# A nanobody against a halobacterial acylphosphatase, mutation by mutation

Our target was an acylphosphatase from Halobacteria, a small enzyme that hydrolyzes acyl phosphates. The site in question spanned two helices and the loop and strand residues beside them.

Here is the target sequence: MSDSSRTRAHVYVSGHVQGVYYRATTRDTARDLGVDGWVKNLSDGRVEAVFEGPRDDVESMVQWCHDGSPMASVDDVDVTYEDPKGETGFRVER

And here is the starting nanobody: EVQLVESGGGLVQPGGSLRLSCAASGFNFHVVRMSWVRQAPGKGLEWVADITHSGSKKYYVDSVKGRFTISRDNAKKSLYLQMNSLRAEDTAVYYCARNVFDEGRRPYYDHRGQGTLVTVSS

Predicted starting complex, target first:
């Protein structure tokens, strides 16, 4: 069985990224790509997300995070890769 | 598998116009920031313009502001550069590129096509 196509990226996004539809836009983009996981706002002002799926599509989501939603201003994207944890669907978390 | 194919170059007189196109395939075009870069004869690679994945933000090198317009059509997986009021110093091979972040932190211009030659000459 080839699992080379399934990857999990754990991402923290800094900048003006809350209150600008970042989470909703992340969800819509991930669902369009068929990437599983979640996104949430952190109390320190960052956005945290997990992307799980085919490697190329997860990498696309990581690159997307550097732009984010139209009104966002992203300062940094911190990425750590992890073993897949069986995410299904993409949701906004609380 | 990633392919970028530039077209639309040619010979024009100063003050003329050209529209460059780039056909993209093999990657998720609609979520990737794209750029035009150029290389004049005997010179290094020069950045010309950026466009975000949605087209909501566009950036230009100062020398082309007001004359060049970058645009994209995500449904057609195409990137464009409208070049007006062309000058001799615009002569170069033009490349479209993915504007990507190495290890998620440092941008670089991932150009893979053969480019399209623009010659501005009397």
């Amino acid at each position: 069985m080839s699992d080379s196509s399934r990857t999990r990226a754990h991402v923290y996004v800094s900048g003006h990224v809350q209150g600008v539809y970042y989470r909703a836009t992340t969800r819509d983009t991930a669902r369009d790509l068929g990437v599983d996981g979640w996104v949430k706002n952190l109390s320190d002002g960052r956005v945290e997300a997990v992307f799980e799926g085919p490697r190329d599509d997860v990498e696309s989501m990581v690159q997307w995070c550097h732009d984010g939603s139209p009104m966002a201003s992203v300062d940094d994207v911190d990425v750590t890769y992890e073993d897949p944890k069986g995410e299904t669907g993409f949701r906004v978390e609380r | 598998e990633v392919q970028l194919v530039e077209s639309g170059g040619g010979l024009v007189q100063p003050g003329g116009s050209l529209r460059l196109s780039c056909a993209a395939s093999g990657f998720n075009f609609h979520v990737v920031r794209m750029s035009w870069v150029r290389q004049a004869p005997g010179k290094g690679l020069e950045w010309v313009a950026d466009i975000t994945h949605s087209g909501s933000k566009k950036y230009y090198v100062d020398s082309v502001k007001g004359r060049f317009t970058i645009s994209r059509d995500n449904a057609k997986k195409s990137l464009y550069l409208q070049m007006n009021s062309l000058r001799a110093e615009d002569t170069a091979v033009y490349y479209c590129a993915r504007n990507v972040f190495d290890e998620g932190r440092r941008p670089y211009y991932d150009h893979r096509g053969q480019g399209t030659l623009v010659t501005v000459s009397s």

Nothing was measured: each complex was a computed structure, and each effect on binding was estimated from its modelled interface. We compared every design with the parent, meaning the best design up to that point. Mutations were always in the binder, and residues were numbered sequentially along each chain, without an antibody scheme.

## Ser56 to Arg

We began in CDR2, where Ser56, resting against target Pro70, became Arg. Predicted affinity decreased. The model could not place this binder reliably, perhaps because a long, charged side chain fitted poorly beside the proline.

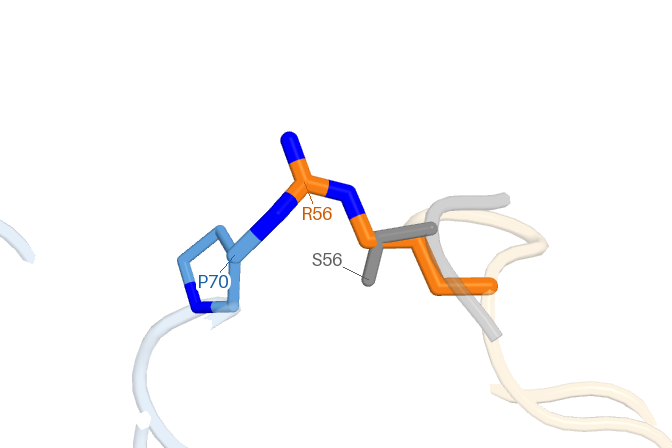
Ser56 to Arg near target Pro70, with the old side chain gray, the new one orange and the target blue. Throughout, dashed lines are the polar contacts of just the one model drawn; the text goes by what most predictions agree on, which may be fewer bonds.

## Val31 to Asn and His53 to Tyr

In CDR1, Val31 packed against target Leu33, Ser60 and Trp64. In CDR2, His53 touched target Trp64 and Asp67, hydrogen bonding to the former. With Asn and Tyr in their places, the design was less likely to bind, by the model. No dependable pose emerged. Either a polar amide on a largely hydrophobic patch or a larger ring at 53 could have been responsible.

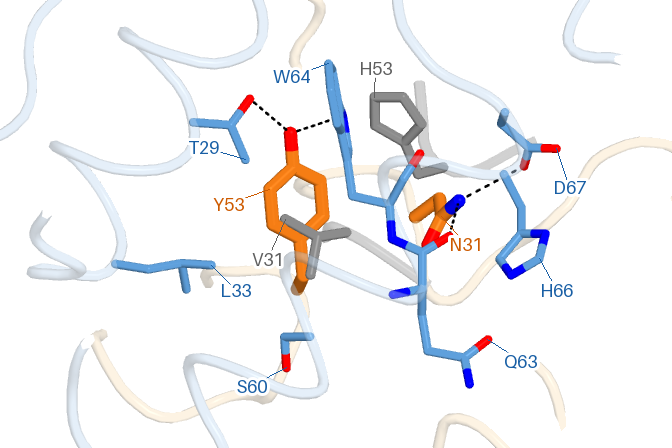
Val31 to Asn and His53 to Tyr, with target Leu33, Ser60, Trp64 and Asp67.

## Arg33 to Asn

Arg33 in CDR1 formed a salt bridge with target Asp67. Replacing it with Asn was computed to be unfavorable, and left the docking uncertain. A short, neutral amide presumably lacked the reach and charge to stand in.

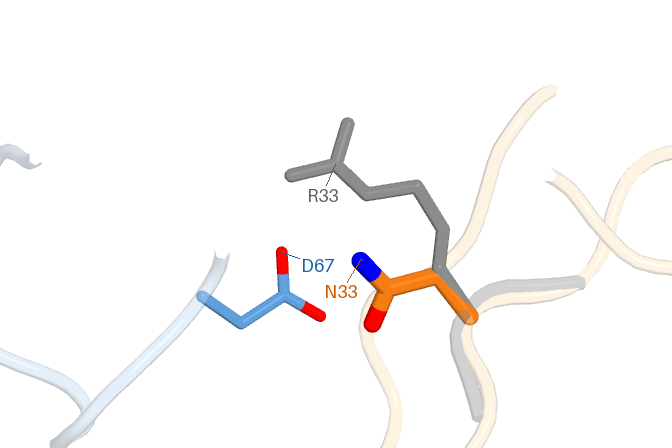
Arg33 to Asn, laid onto the parent's pose beside target Asp67.

## Val31 to Ile

Next, Val31 became Ile, adding one carbon where the binder met target Leu33, Ser60 and Trp64. Predicted affinity fell. Without a trustworthy pose we could only infer that shape mattered here, since both side chains were hydrophobic.

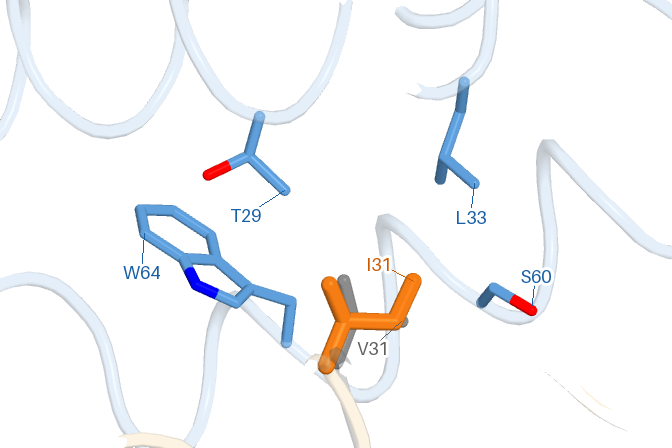
Val31 to Ile, with target Thr29, Leu33, Ser60 and Trp64.

## Arg33 to Met

Arg33, the partner of target Asp67, was then changed to Met. The model judged binding less likely and settled on no clear arrangement. Methionine kept much of arginine's length, which pointed to the missing charge as the problem.

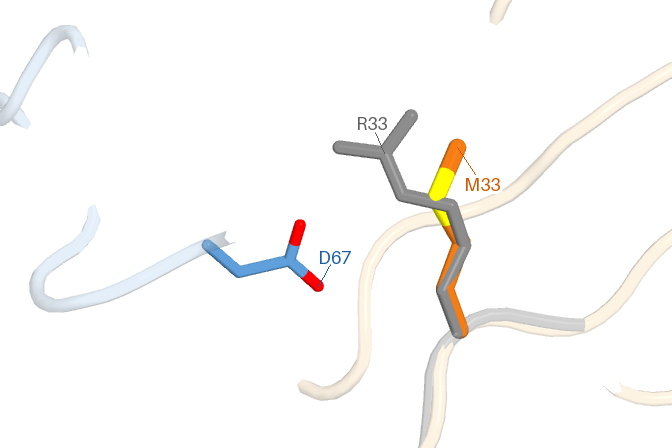
Arg33 to Met, laid onto the parent's pose beside target Asp67.

## His53 to Asn

His53, which hydrogen bonded to target Trp64 and lay against it and Asp67, became Asn. Predicted affinity increased, and this design became the parent.

Asn53 gave up the tryptophan but stayed against target Asp67, hydrogen bonding to it through its own backbone, and also bonded to the backbone of target Gly68. Nearby, binder Ser56 gained a hydrogen bond to the backbone of target Pro70, and binder Lys57 gained one to target Ser73. The smaller residue probably let CDR2 settle along this loop.

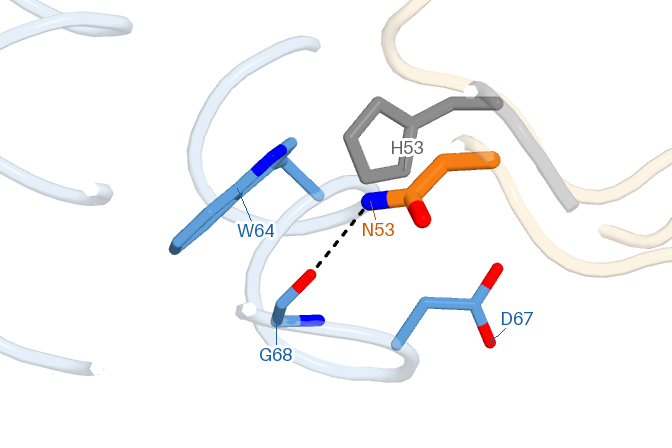
His53 to Asn, with target Trp64, Asp67 and Gly68.

## Val31 to Leu and Phe101 to Tyr

Val31 now touched target Ser60 and Trp64, while Phe101 in CDR3 leaned on target His66 and hydrogen bonded through its backbone to Gln63. Changing them to Leu and Tyr left predicted affinity about the same, so the parent stayed.

Tyr101 kept the old contacts, and Leu31 met target Thr29, Leu33 and Trp64. Any benefit may have been cancelled as binder Asn28 lost its hold on target Leu33 and Ser60, and binder His30 its hydrogen bond to target Asp32.

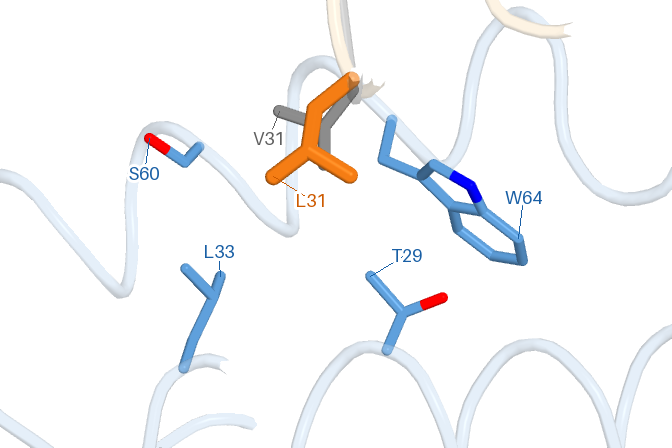
Val31 to Leu, with target Thr29, Leu33, Ser60 and Trp64.

## Asn28 to His and Arg105 to Ser

Asn28 in CDR1 touched target Leu33 and hydrogen bonded to Ser60, and Arg105 in CDR3 formed a salt bridge with target Asp78. With His and Ser substituted, the design was about as likely to bind, by the model, and was not kept. His28 stayed on target Leu33 and switched its hydrogen bond to Asp57, while Ser105 made no lasting contact. Either the salt bridge mattered little in this parent, or the mutations offset each other.

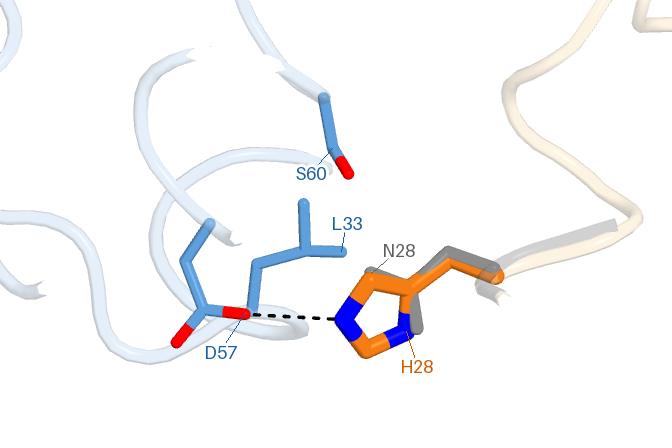
Asn28 to His, with target Leu33, Asp57 and Ser60.

## His30 to Lys and Glu103 to Tyr

His30, hydrogen bonded to target Asp32, became Lys. Glu103, paired with target Arg55 but close to the like charge of Glu59, became Tyr. Together they were computed to be roughly neutral, and the parent remained. Lys30 formed a salt bridge with target Asp32, Tyr103 found no stable partner, and binder Asn28 lost its bond to target Ser60. Gains and losses plausibly balanced.

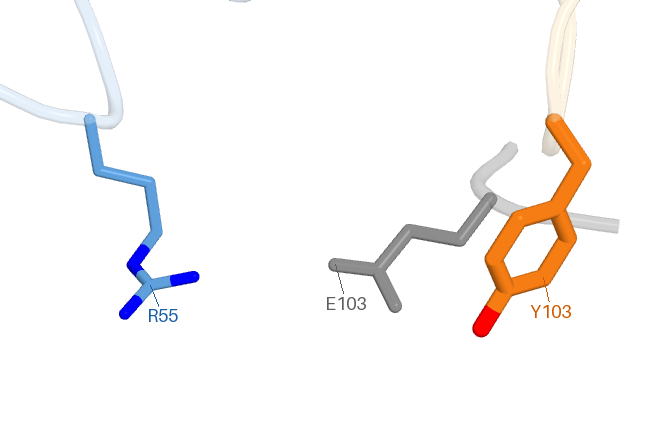
Glu103 to Tyr, with target Arg55.

## Arg33 to Asp

Arg33 still lay against target Asp67 in a salt bridge when it was changed to Asp. Predicted affinity decreased sharply, and the model offered no reliable complex. Attraction had probably turned into repulsion between carboxylates, which would explain a larger penalty than the neutral replacements brought.

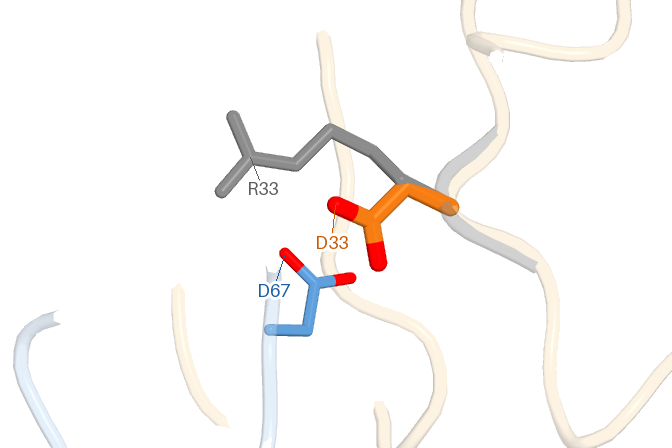
Arg33 to Asp, laid onto the parent's pose beside target Asp67.

## Val100 to Ile

Val100 in CDR3, packed against target Gln63, became Ile. Predicted affinity hardly moved, and valine was retained. The isoleucine only grazed that glutamine, so its extra carbon apparently added no useful packing.

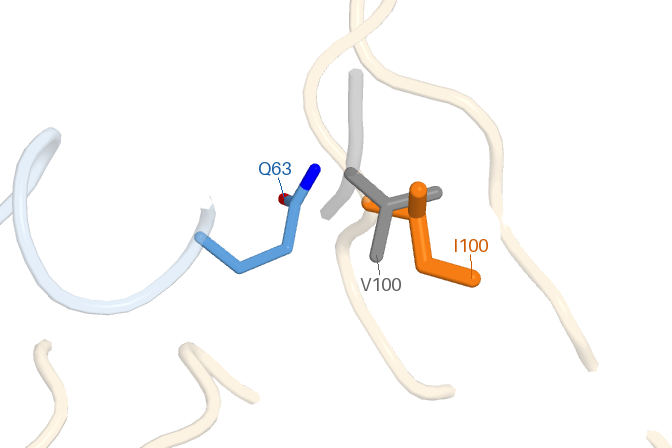
Val100 to Ile, with target Gln63.

## Ser54 to Ala and Phe101 to Tyr

Ser54, which just brushed target Pro70, became Ala, and Phe101, engaged with target Gln63 and His66, again became Tyr. The model found binding about equally likely, and neither mutation was carried forward. Contacts were unchanged, suggesting that neither the removed hydroxyl nor the added one had much to do.

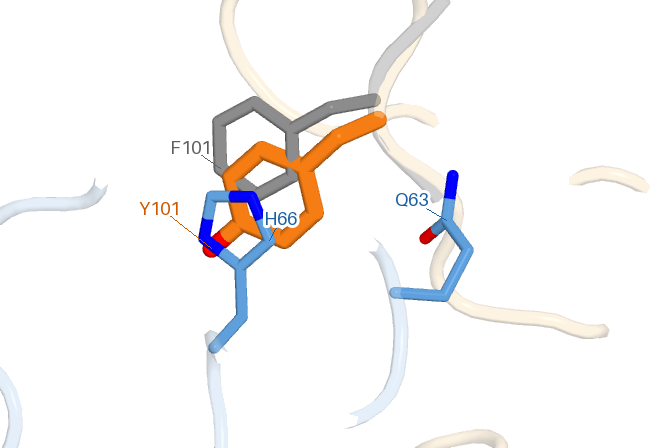
Phe101 to Tyr, with target Gln63 and His66.

## Asn28 to His and Val32 to Phe

Asn28, in contact with target Leu33 and Ser60, became His, while Val32, which had no consistent contact with the target, became Phe. Predicted affinity increased greatly, giving us a new parent.

Phe32 packed against target Ser60 and Gln63, and His28 kept only the contact with Leu33. Binder Val31 also regained target Leu33, and binder Arg105 came to rest on target Asp76. The phenyl ring likely filled space that valine could not reach. Still, neither mutation was tried alone, so the credit belonged to the pair.

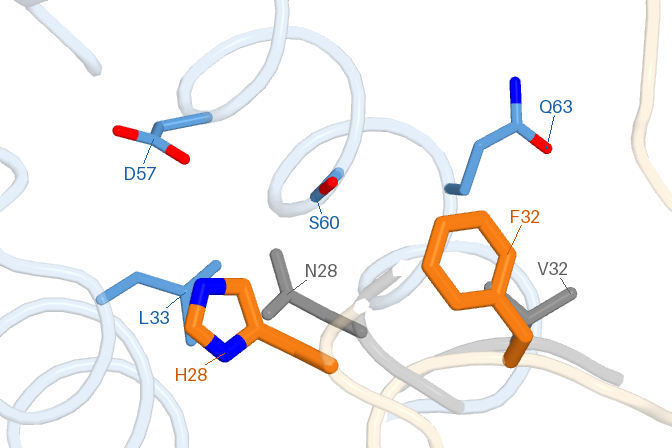
Asn28 to His and Val32 to Phe, with target Leu33, Asp57, Ser60 and Gln63.

## Asn53 to Arg

Asn53, hydrogen bonded to target Asp67 and Gly68, was changed to Arg. This was computed to be strongly unfavorable, with no convincing placement of the binder. Despite the nearby aspartate, arginine was probably too large for the close approach that asparagine allowed.

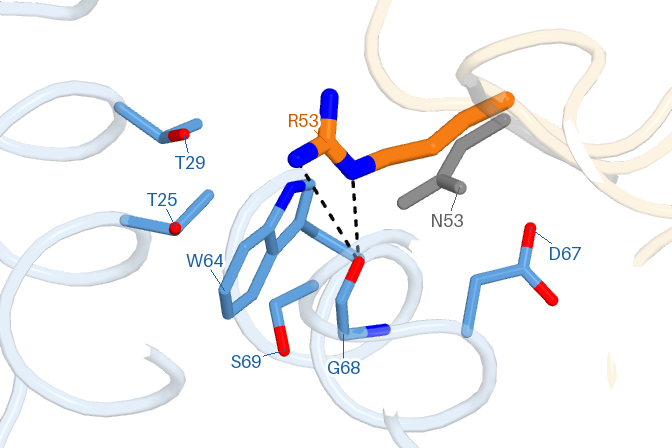
Asn53 to Arg, with target Trp64, Asp67, Gly68 and Ser69.

## Val31 to Trp and Phe32 to Glu

Val31 sat on target Leu33, Ser60 and Trp64, and Phe32 on target Ser60 and Gln63. With Trp and Glu there, the design was far less likely to bind, by the model, and its pose was unresolved. Tryptophan may have crowded the patch, or glutamate may have put negative charge against an already acidic surface. We could not separate the two.

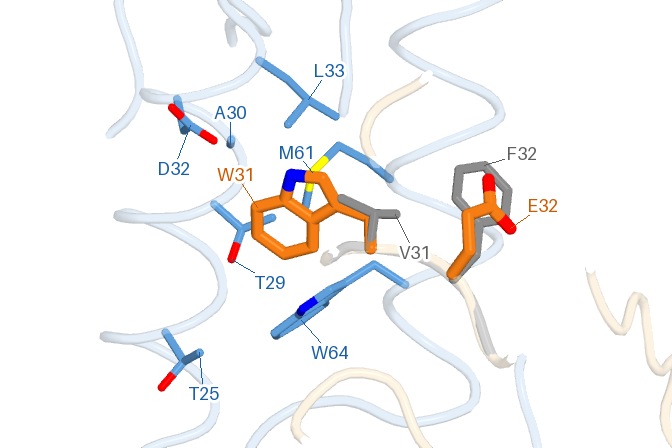
Val31 to Trp and Phe32 to Glu, laid onto the parent's pose near target Thr29, Asp32, Leu33 and Trp64.

## Arg105 to Tyr

In this parent, Arg105 rested on target Asp76, formed salt bridges with Asp76 and Asp78, and hydrogen bonded to the backbone of Val77. Changing it to Tyr lowered predicted affinity. Tyr105 made no persistent contact, and binder Lys57 lost its bond to target Ser73. The bulky ring seemed a poor match for this polar stretch.

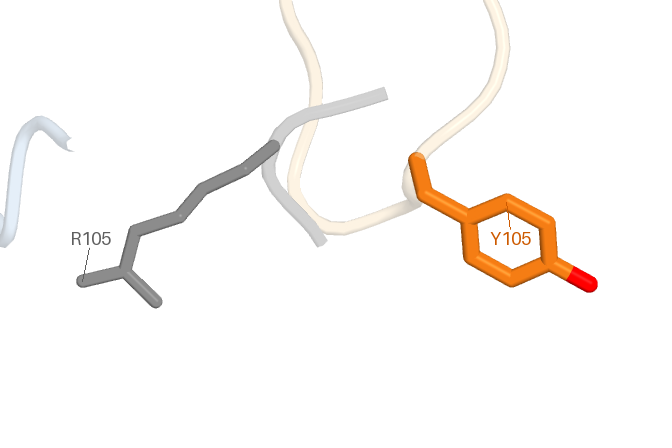
Arg105 to Tyr, with the parent laid onto the new pose.

## Arg105 to Asn

The same Arg105, reaching across target Asp76, Val77 and Asp78, next became Asn. The mutation was computed to be favorable and was carried forward. Asn105 kept the bond to the backbone of target Val77, and both packed against and hydrogen bonded to His66 and Asp76. A compact amide linking helix and strand apparently outweighed the lost salt bridges, which often contribute little when exposed to water.

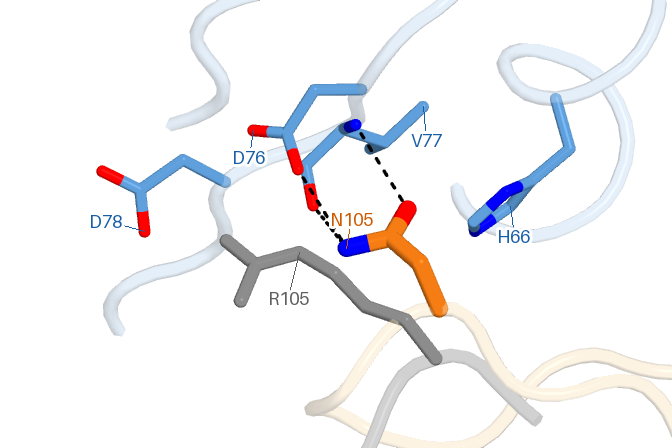
Arg105 to Asn, with target His66, Asp76, Val77 and Asp78.

## Val31 to Gln and Phe32 to Trp

Val31, on target Leu33, Ser60 and Trp64, became Gln, and Phe32, on target Ser60 and Gln63, became Trp. Predicted affinity dropped steeply.

Gln31 touched target Thr29, Leu33 and Trp64, Trp32 kept the old partners, and binder Ser54 gained packing on target Pro70. However, binder His30 lost its bond to target Asp32, and binder Asn105 its packing on target Asp76. Added bulk or buried polarity may have hurt, but the contacts did not fully explain so large a drop.

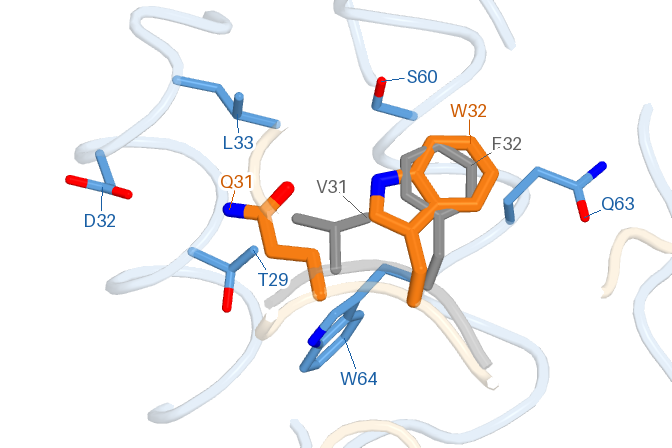
Val31 to Gln and Phe32 to Trp, with target Thr29, Leu33, Ser60, Gln63 and Trp64.

## Thr52 to Gln and Asn53 to Ser

Thr52 and Asn53 both lay against target Asp67, with Asn53 hydrogen bonding to it and to Gly68. They became Gln and Ser. Predicted affinity was essentially unchanged, and the parent stood. Both new residues still touched target Asp67, and Ser53 traded the Gly68 bond for a side-chain bond to that aspartate, consistent with a small polar residue suiting position 53.

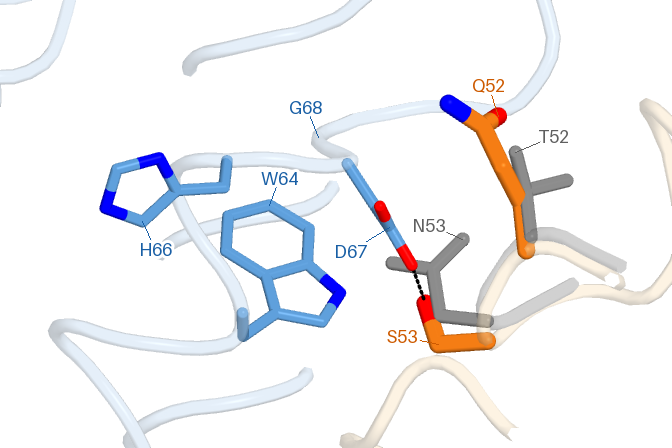
Thr52 to Gln and Asn53 to Ser, with target Trp64, His66, Asp67 and Gly68.

## What this target wanted from a binder

The best design overall carried Asn28 to His, Val32 to Phe, His53 to Asn and Arg105 to Asn. By the model, it was far more likely to bind than the start, and its interface was predicted with confidence.

Here is its sequence: EVQLVESGGGLVQPGGSLRLSCAASGFHFHVFRMSWVRQAPGKGLEWVADITNSGSKKYYVDSVKGRFTISRDNAKKSLYLQMNSLRAEDTAVYYCARNVFDEGNRPYYDHRGQGTLVTVSS

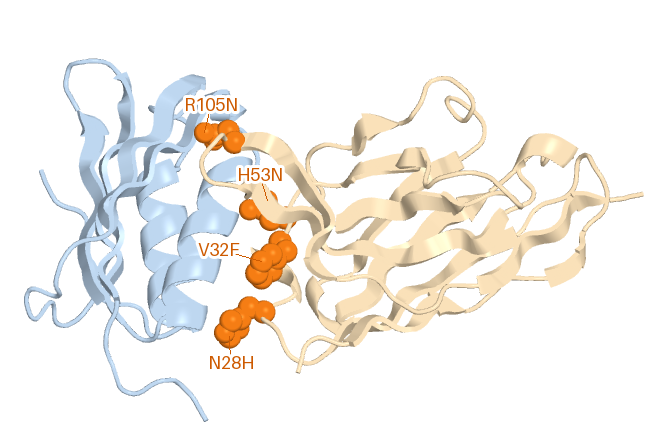
The whole final complex, with the target pale blue, the binder pale orange and side chains that differ from the start as orange spheres.

In CDR1, the predictions favored Arg33 opposite target Asp67, a compact hydrophobic Val31 on target Leu33 and Trp64, and aromatic Phe32 over target Ser60 and Gln63, accompanied by His28. In CDR2, they favored a small polar residue at 53, with Ser56 and Lys57 bonding to the target's loop backbone. In CDR3, they favored Asn105 between target His66 and Asp76, and accepted either Phe or Tyr at 101. Binder positions 30, 52, 54, 100 and 103 tolerated the substitutions tried, mostly in pairs.

What the predictions warned against was bulk at binder positions 53 and 56, tyrosine at 105, most departures from Val31 and Phe32, and loss of the positive charge at 33, especially its reversal.